Researcher: The target is a P-II family nitrogen regulator from Acidobacteriota: MKEIKAIVQPFMVEAILHRLEDLEIPGLTLSEVRGWGRSRAEGARESVQEAGHAFALKTKIEVVVPDAMVEPIVDAISSAARTGRPGDGKIFVSGVERALRIRTGEEDEDGL

The starting binder is a nanobody: EVQLVESGGGLVQAGGSLRLSCVASGITIGDGLMAWYRQPPGNERDWVATISGGNTQYADSVKGRFTVSRDNAKNTLYLQMNSLEPEDTATYYCWDQKAEIWGQGTLVTVSS

In silico complex, binder last:
């Protein structure tokens, strides 16, 4: 099992979700976040001031999937989110040692 | 019993072509998500291509050379491999998302 975490531009989320529709993902979560990095002042279409600094508004997408689903999902997100400009975002993939569905007690891939 | 059986591997000269088949039994593949992976000798399994409904995705290393397709009447997934390179040498596996199963693999050797 792996977690895929994508930090993307908010306006690209609809295109990303459209590409993901056919991939039978168990479920994903979205959150609104603020990014402060080397490209924050150059390519950001949406920004917010915090403590005297400009932050880029981003959307974080998180999903946990079987290993065999990682590469198709990474390809779908990256191709949909790519503009070629600074601030397109990043995708992180990390191992998940345990998953548990709270209602049923189903574990790992069965809990997804 | 649900099974996937790959065939069509063999020895081929660089620049040549092969078509791999993956015959499913015990499940109807329909328009569900299926994928091809390959494992080069001494390396990890790499994603090659995915088909889901009418949509296809390819790893960058095979774009324009490989084509994934399926024939629902024969319950078979195909991988057409053209312009083969020595770096394409690997054991090729098919995977079905719904059943979460792998085939046994078929070996492709590309000689220079």
């Amino acid at each position: 099992m792996k977690e895929i975490k994508a930090i993307v531009q908010p306006f690209m989320v609809e295109a990303i979700l459209h590409r993901l529709e056919d991939l039978e993902i168990p479920g994903l979560t979205l959150s609104e976040v603020r990014g402060w990095g080397r490209s924050r002042a150059e390519g950001a279409r949406e920004s917010v001031q915090e403590a005297g600094h400009a932050f880029a508004l981003k959307t974080k997408i998180e999903v946990v999937v079987p290993d065999a689903m990682v590469e198709p999902i990474v390809d779908a997100i990256s191709s949909a989110a790519r503009t070629g400009r600074p601030g397109d975002g990043k995708i992180f993939v990390s191992g998940v040692e345990r998953a548990l569905r709270i209602r049923t007690g189903e574990e790992d891939e069965d809990g997804l | 019993e649900v099974q996937l059986v790959e065939s069509g591997g063999g020895l081929v000269q660089a620049g040549g072509s092969l078509r791999l088949s993956c015959v499913a039994s015990g499940i109807t593949i329909g328009d569900g998500l299926m994928a091809w992976y390959r494992q080069p000798p001494g390396n990890e399994r790499d994603w090659v291509a995915t088909i889901s409904g009418g949509n296809t995705q390819y790893a960058d290393s095979v774009k324009g050379r490989f084509t994934v397709s399926r024939d629902n009447a024969k319950n078979t997934l195909y991988l057409q491999m053209n312009s083969l390179e020595p770096e394409d040498t690997a054991t090729y596996y098919c995977w079905d998302q719904k059943a979460e199963i792998w085939g046994q693999g078929t070996l492709v050797t590309v000689s220079s």

How does it sit?

Modeller: The poses and binding effects described here, however plausible, are computed rather than measured. Numbering runs sequentially along each chain, not by an antibody scheme.

The nanobody's L33, Y37, W95 and W102 cover a hydrophobic patch formed by target L23, A68 and M69. Its W47 and Q57 lie along the target helix at P72 and D75, while its S52, N55 and Q97 hydrogen-bond to an acidic target loop at D22 and E24.

Researcher: Give me a call on S52R with Y58D, both in CDR2: keep, cut, or indifferent?

Modeller: Cut; predicted binding worsens. S52 hydrogen-bonds to the backbone of target D22, and Y58 grazes target D75. The mutant has no reliable pose. Arginine may crowd the loop, or aspartate may repel D75, but the two effects cannot be separated.

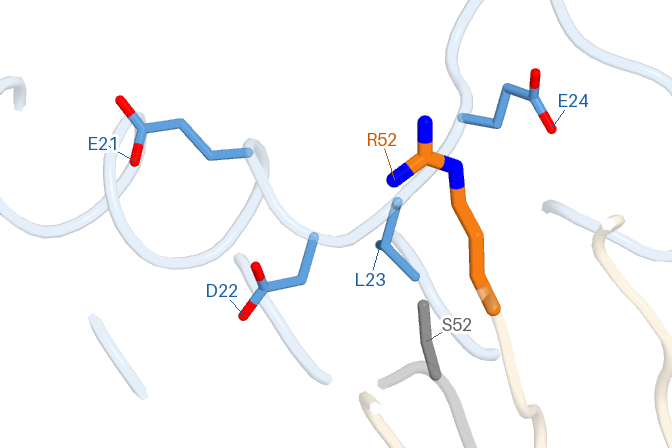
S52R beside target E21, D22, L23 and E24, with the old side chain gray, the new one orange and target residues blue. These views use one predicted model apiece and draw its polar contacts as dashes; the discussion ignores those that don't recur across predictions.

Researcher: Characterise the effect of L33F, in CDR1.

Modeller: Favourable: predicted binding improves, and this becomes the baseline. Leucine rests against target L23 and M69. Phenylalanine keeps both and reaches P72, while binder W95 gains contact with target P66. The larger ring plausibly fills the hydrophobic patch more fully.

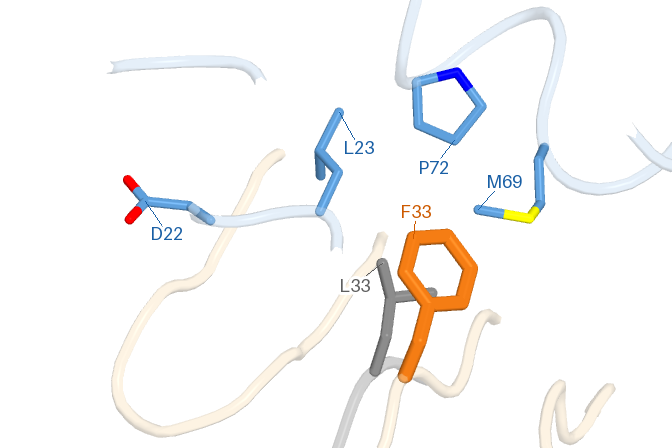
L33F with target D22, L23, M69 and P72.

Researcher: How is the thermodynamic favourability of binding affected by T50V and S52N in CDR2?

Modeller: It is predicted to go down, so neither stays. T50 only skims target L23 and P72, whereas valine presses against P72. Asparagine trades serine's bond to the target D22 backbone for bonds to the L23 and E24 backbone. Meanwhile, binder F33 and Q57 lose their hold on P72, which may outweigh the gains.

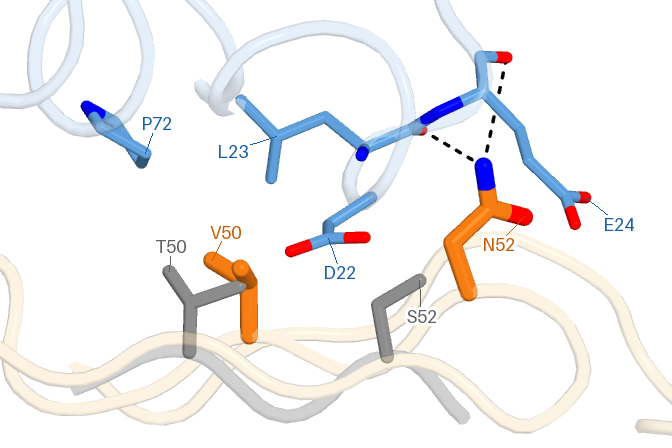
S52N and T50V with target D22, L23, E24 and P72.

Researcher: Does F33L with N55L favour or disfavour binding?

Modeller: It disfavours binding in the model, so the baseline stands. Returning to leucine gives up target P72, and binder W95 loses target P66. In CDR2, L55 still touches target D22 but cannot hydrogen-bond to it as asparagine does. The reversal undoes an earlier gain, so the separate cost of N55L is unclear.

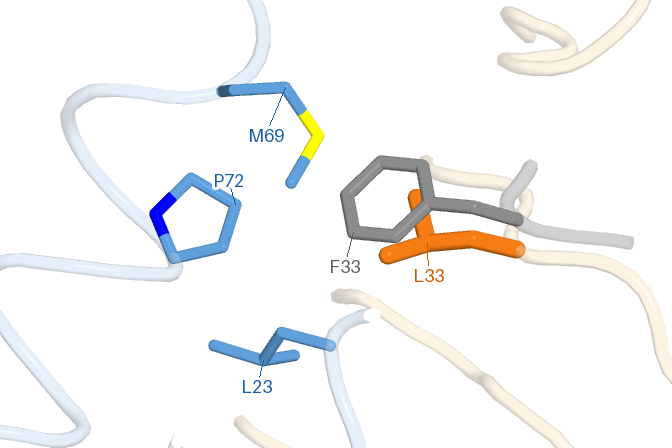
F33L with target L23, M69 and P72.

Researcher: Is Y58W harmful or helpful to the complex?

Modeller: Neither; it is predicted to be roughly neutral, and tyrosine stays. In this baseline Y58 has no consistent target contact, and tryptophan only brushes target D75. A bigger ring seems to add little at the rim.

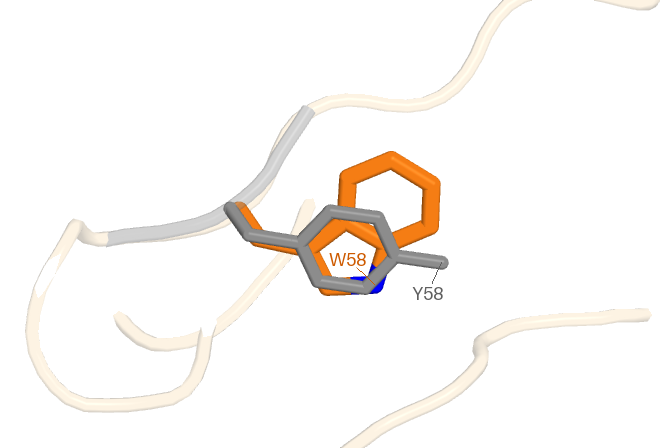
Y58W, with no target residue close enough to be drawn.

Researcher: With E100Q in CDR3, is binding tightened or loosened?

Modeller: Seemingly neither, by the prediction, so the baseline keeps E100. That glutamate sits near target E109 and D110, which share its negative charge. Glutamine removes the charge and lies against E109. This looks sensible, but the repulsion may be too mild to matter.

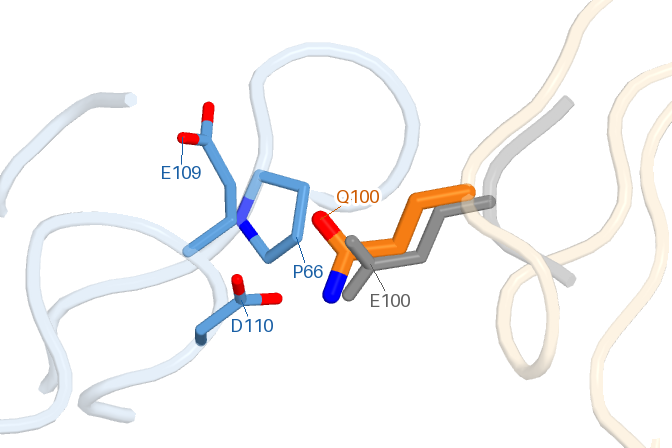
E100Q with target P66, E109 and D110.

Researcher: Your call on S52D alone: keep, cut, or indifferent?

Modeller: Cut; predicted binding worsens sharply. Serine's hydroxyl can donate a hydrogen bond to the target D22 backbone. Aspartate cannot, and it brings negative charge toward target D22 and E24. That is a likely cause, although no dependable pose emerges to confirm it.

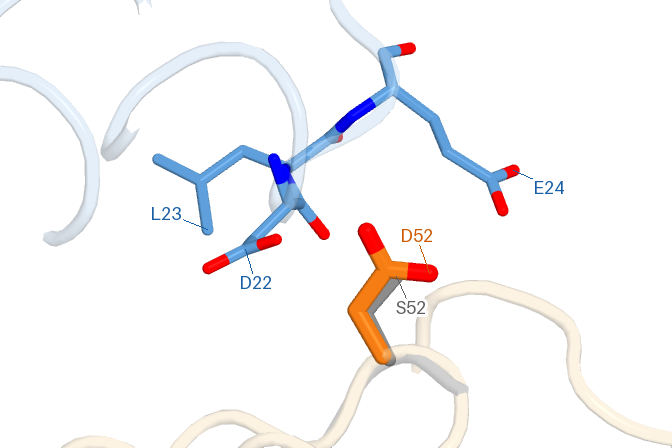
S52D laid onto the earlier design's pose, beside target D22, L23 and E24.

Researcher: Characterise the effect of T50G with E100N.

Modeller: Strongly unfavourable: predicted binding suffers, and both are dropped. Glycine removes the light touch on target L23 and P72 and may loosen the strand supporting CDR2. Asparagine removes the charge near target E109 and D110. Since E100Q is tolerated, I suspect the glycine, but the pose is uncertain and neither change is isolated.

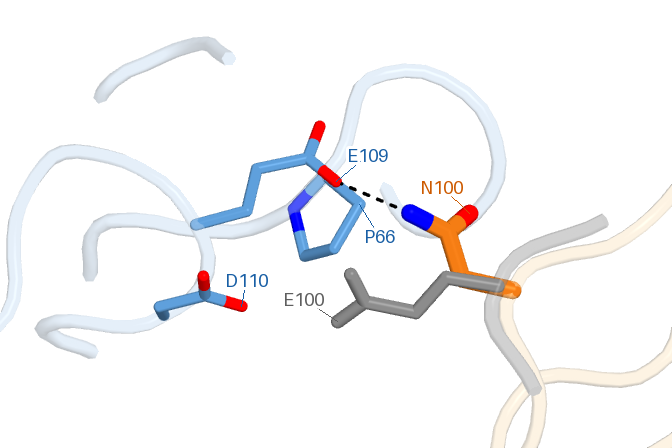
E100N with target P66, E109 and D110.

Researcher: What do T50M and Y58H do to the favourability of binding?

Modeller: It goes down in the prediction, so the baseline holds. Methionine meets target L23 and P72 more fully than threonine, while histidine just grazes target D75. Binder Q57 stops leaning on target P72 and meets A76. As in the T50V mutant, extra contact at position 50 may come at a neighbour's expense.

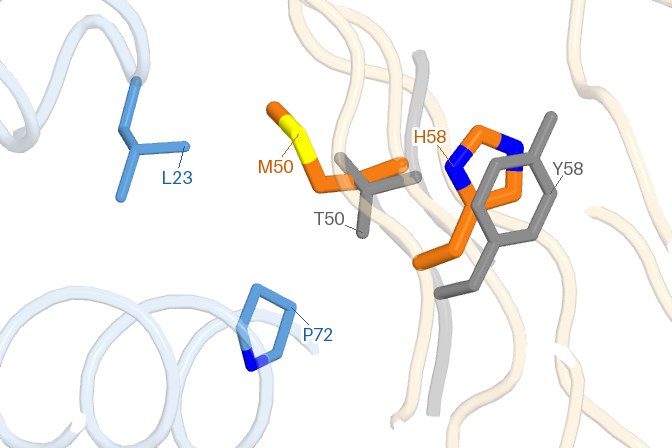
T50M and Y58H with target L23 and P72.

Researcher: Comment on whether F33Y favours or disfavours binding.

Modeller: It heavily disfavours predicted binding, so phenylalanine stays. F33 nestles among target L23, M69 and P72, whereas the tyrosine mutant cannot be placed with confidence. The only addition is a hydroxyl, which may be costly to bury among nonpolar side chains without a partner.

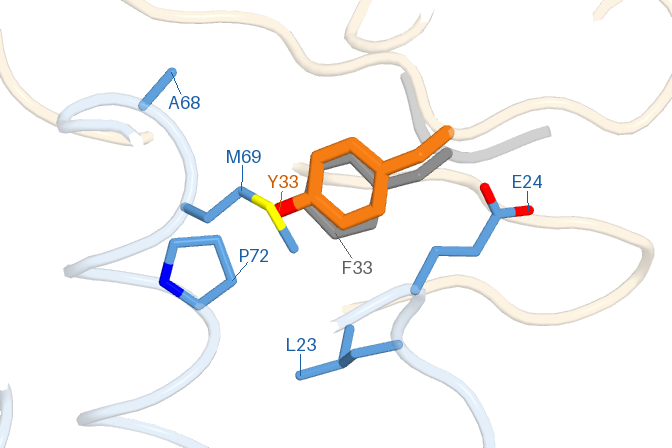
F33Y with target L23, E24, A68, M69 and P72.

Researcher: Is T50H with S52T harmful or helpful?

Modeller: Very harmful in the model, and neither is kept. The baseline has T50 just reaching target L23 and P72, and S52 bonded to the target D22 backbone. The mutant finds no convincing pose. Threonine retains a hydroxyl, but both changes add bulk, so crowding is a reasonable guess.

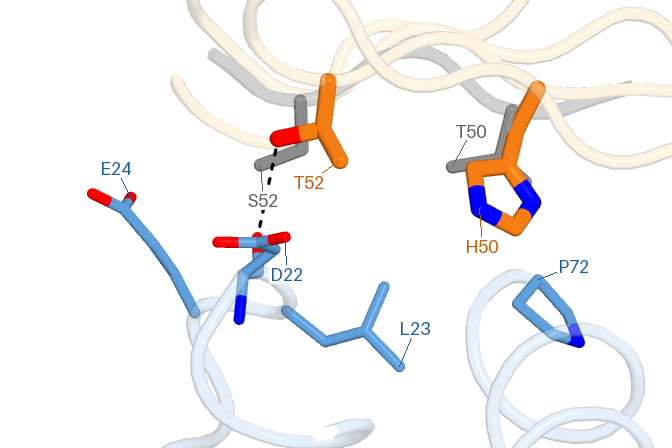
S52T and T50H with target D22, L23, E24 and P72.

Researcher: With Q57D in CDR2, is binding tightened or loosened?

Modeller: Greatly loosened, by the look of the prediction, so glutamine stays. Q57 rests on target P72 and hydrogen-bonds to its backbone and to target D75. Aspartate is shorter, lacks the amide donor and would face a like charge. Those are inferences, since the mutant's pose is unresolved.

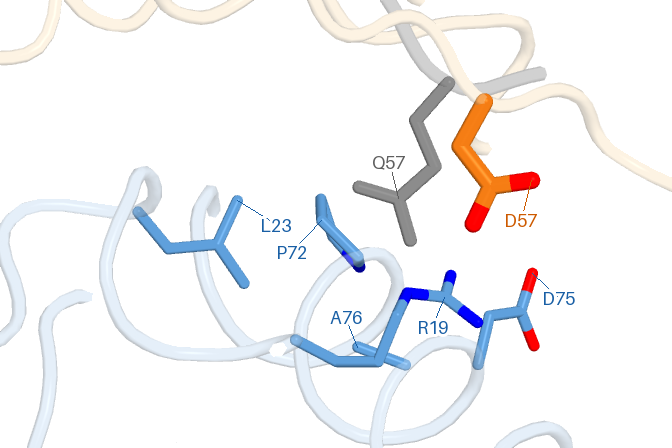
Q57D with target R19, L23, P72, D75 and A76.

Researcher: Give me a call on Q97R with E100Q, both in CDR3.

Modeller: Keep; predicted binding improves, and both join F33 in the baseline. Arginine retains glutamine's bond to the target E24 backbone and its contact with M69, and also lies along E24. Q100 meets target E109 without the like charge. Binder F33 gains contact with E24, including a hydrogen bond from its own backbone.

A more positive CDR3 plausibly suits this acidic surface. E100Q alone is neutral, which points to arginine, though it may need Q100 alongside it.

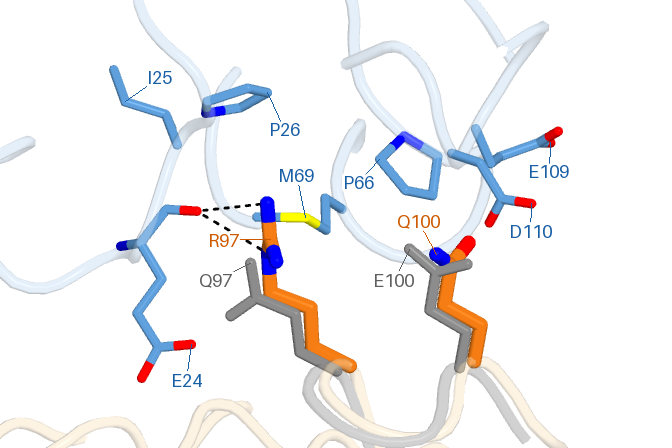
Q97R and E100Q with target E24, P66, M69, E109 and D110.

Researcher: Characterise the effect of F33L with A35L, both in CDR1.

Modeller: Favourable: computed binding improves, and the pair enters the baseline. L33 keeps target L23, E24 and M69 but gives up P72, as does binder T50. A35 has no lasting target contact, whereas leucine reaches target A68. Since leucine alone is poorer than phenylalanine at position 33 in the starting background, L35 probably supplies the gain by filling the patch from another side.

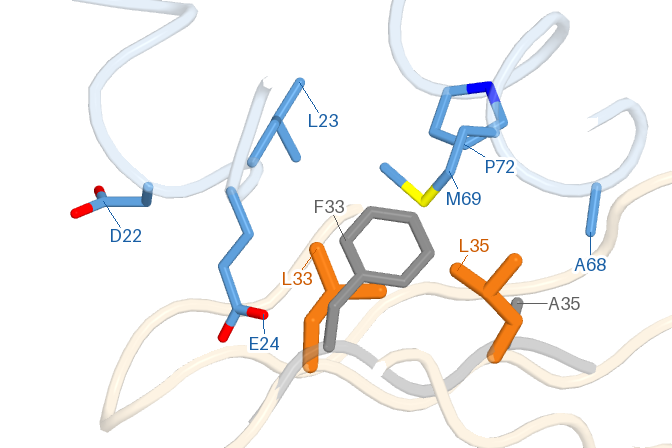
F33L and A35L with target L23, E24, A68, M69 and P72.

Researcher: How do W95N and R97F in CDR3 affect the favourability of binding?

Modeller: It falls steeply in the prediction, so both are discarded. W95 spans target P66, A68 and M69, while asparagine scarcely reaches A68. F97 retains arginine's contacts with P66 and M69 but loses target E24, including the backbone bond. Binder L35 also shifts from A68 to M69. Losing broad hydrophobic cover and a polar anchor could both contribute.

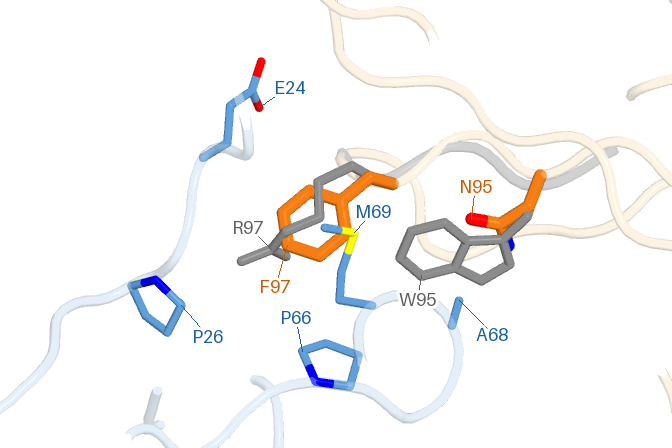
R97F and W95N with target E24, P26, P66, A68 and M69.

Researcher: Does L33Y with Q57I favour or disfavour binding?

Modeller: It strongly disfavours modelled binding, and the baseline is unchanged. There is no trustworthy pose. Tyrosine would again bring a hydroxyl toward target L23 and M69, where leucine sits, and isoleucine cannot make glutamine's hydrogen bonds to target P72 and D75. Either could be responsible.

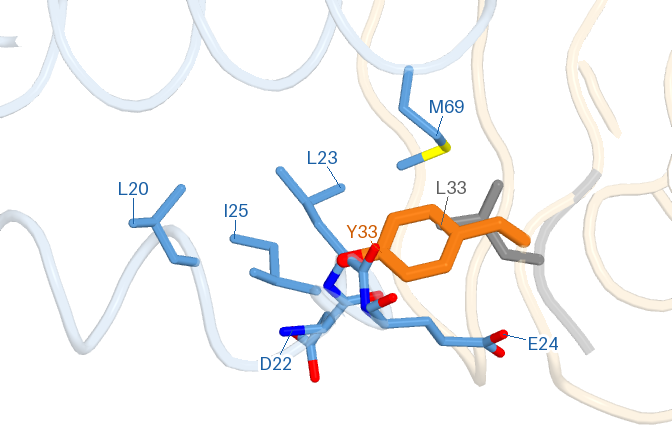
L33Y laid onto the earlier design's pose, near target D22, L23, E24 and M69.

Researcher: Is G32R in CDR1 with R97N harmful or helpful?

Modeller: Neither; the prediction is roughly neutral, so the baseline stays. G32 brushes target E24, while R32 finds no regular partner. N97 still hydrogen-bonds to E24 and touches target M69. Binder L33 loses its backbone bond to E24, but binder L35 gains M69 and Q100 gains target P66. These exchanges may cancel, and the net charge is preserved.

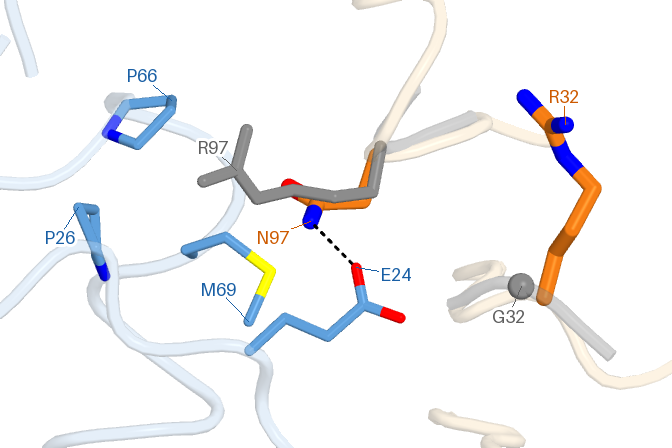
R97N and G32R with target E24, P26, P66 and M69.

Researcher: Which design is best overall?

Modeller: The one carrying A35L, Q97R and E100Q, with position 33 back at leucine: EVQLVESGGGLVQAGGSLRLSCVASGITIGDGLMLWYRQPPGNERDWVATISGGNTQYADSVKGRFTVSRDNAKNTLYLQMNSLEPEDTATYYCWDRKAQIWGQGTLVTVSS

Its predicted binding is far better than the starting design's, with moderate confidence in the interface. Like charges remain close, with binder D46 near target E71 and binder D60 near target D75.

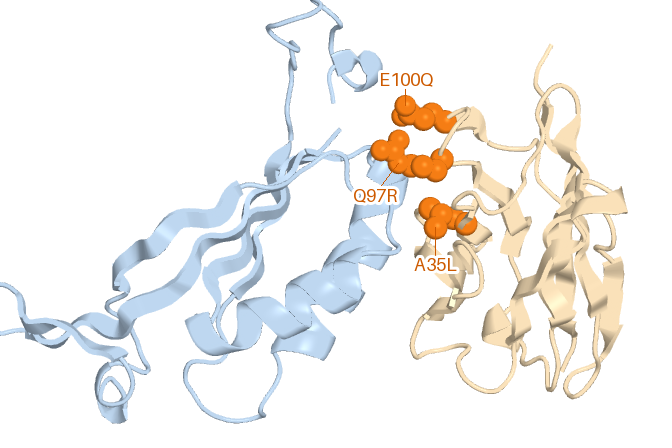
The whole final complex, target pale blue and binder pale orange, with the side chains changed by A35L, Q97R and E100Q as orange spheres.

Researcher: What does this target want from a binder?

Modeller: The predictions favour hydrophobic cover over target L23, P66, A68 and M69. On the binder, that means leucine or phenylalanine at 33, leucine at 35 when paired with L33, and a large ring at 95. Framework Y37, W47 and W102 add aromatic contact along the helix, though no mutant tests them.

Around that core, they favour hydrogen-bond donors facing the acidic surface: small S52 and N55 at target D22, Q57 at target P72 and D75, and a polar side chain at 97 for target E24. Arginine with neutral Q100 serves well, as does asparagine when R32 accompanies it.

They argue against aspartate at binder 52 or 57 and tyrosine at 33. Every mutant replacing T50 or S52 also fares worse, although most carry a second change. Added contacts there appear to be a poor trade when they disturb Q57's hold on target P72.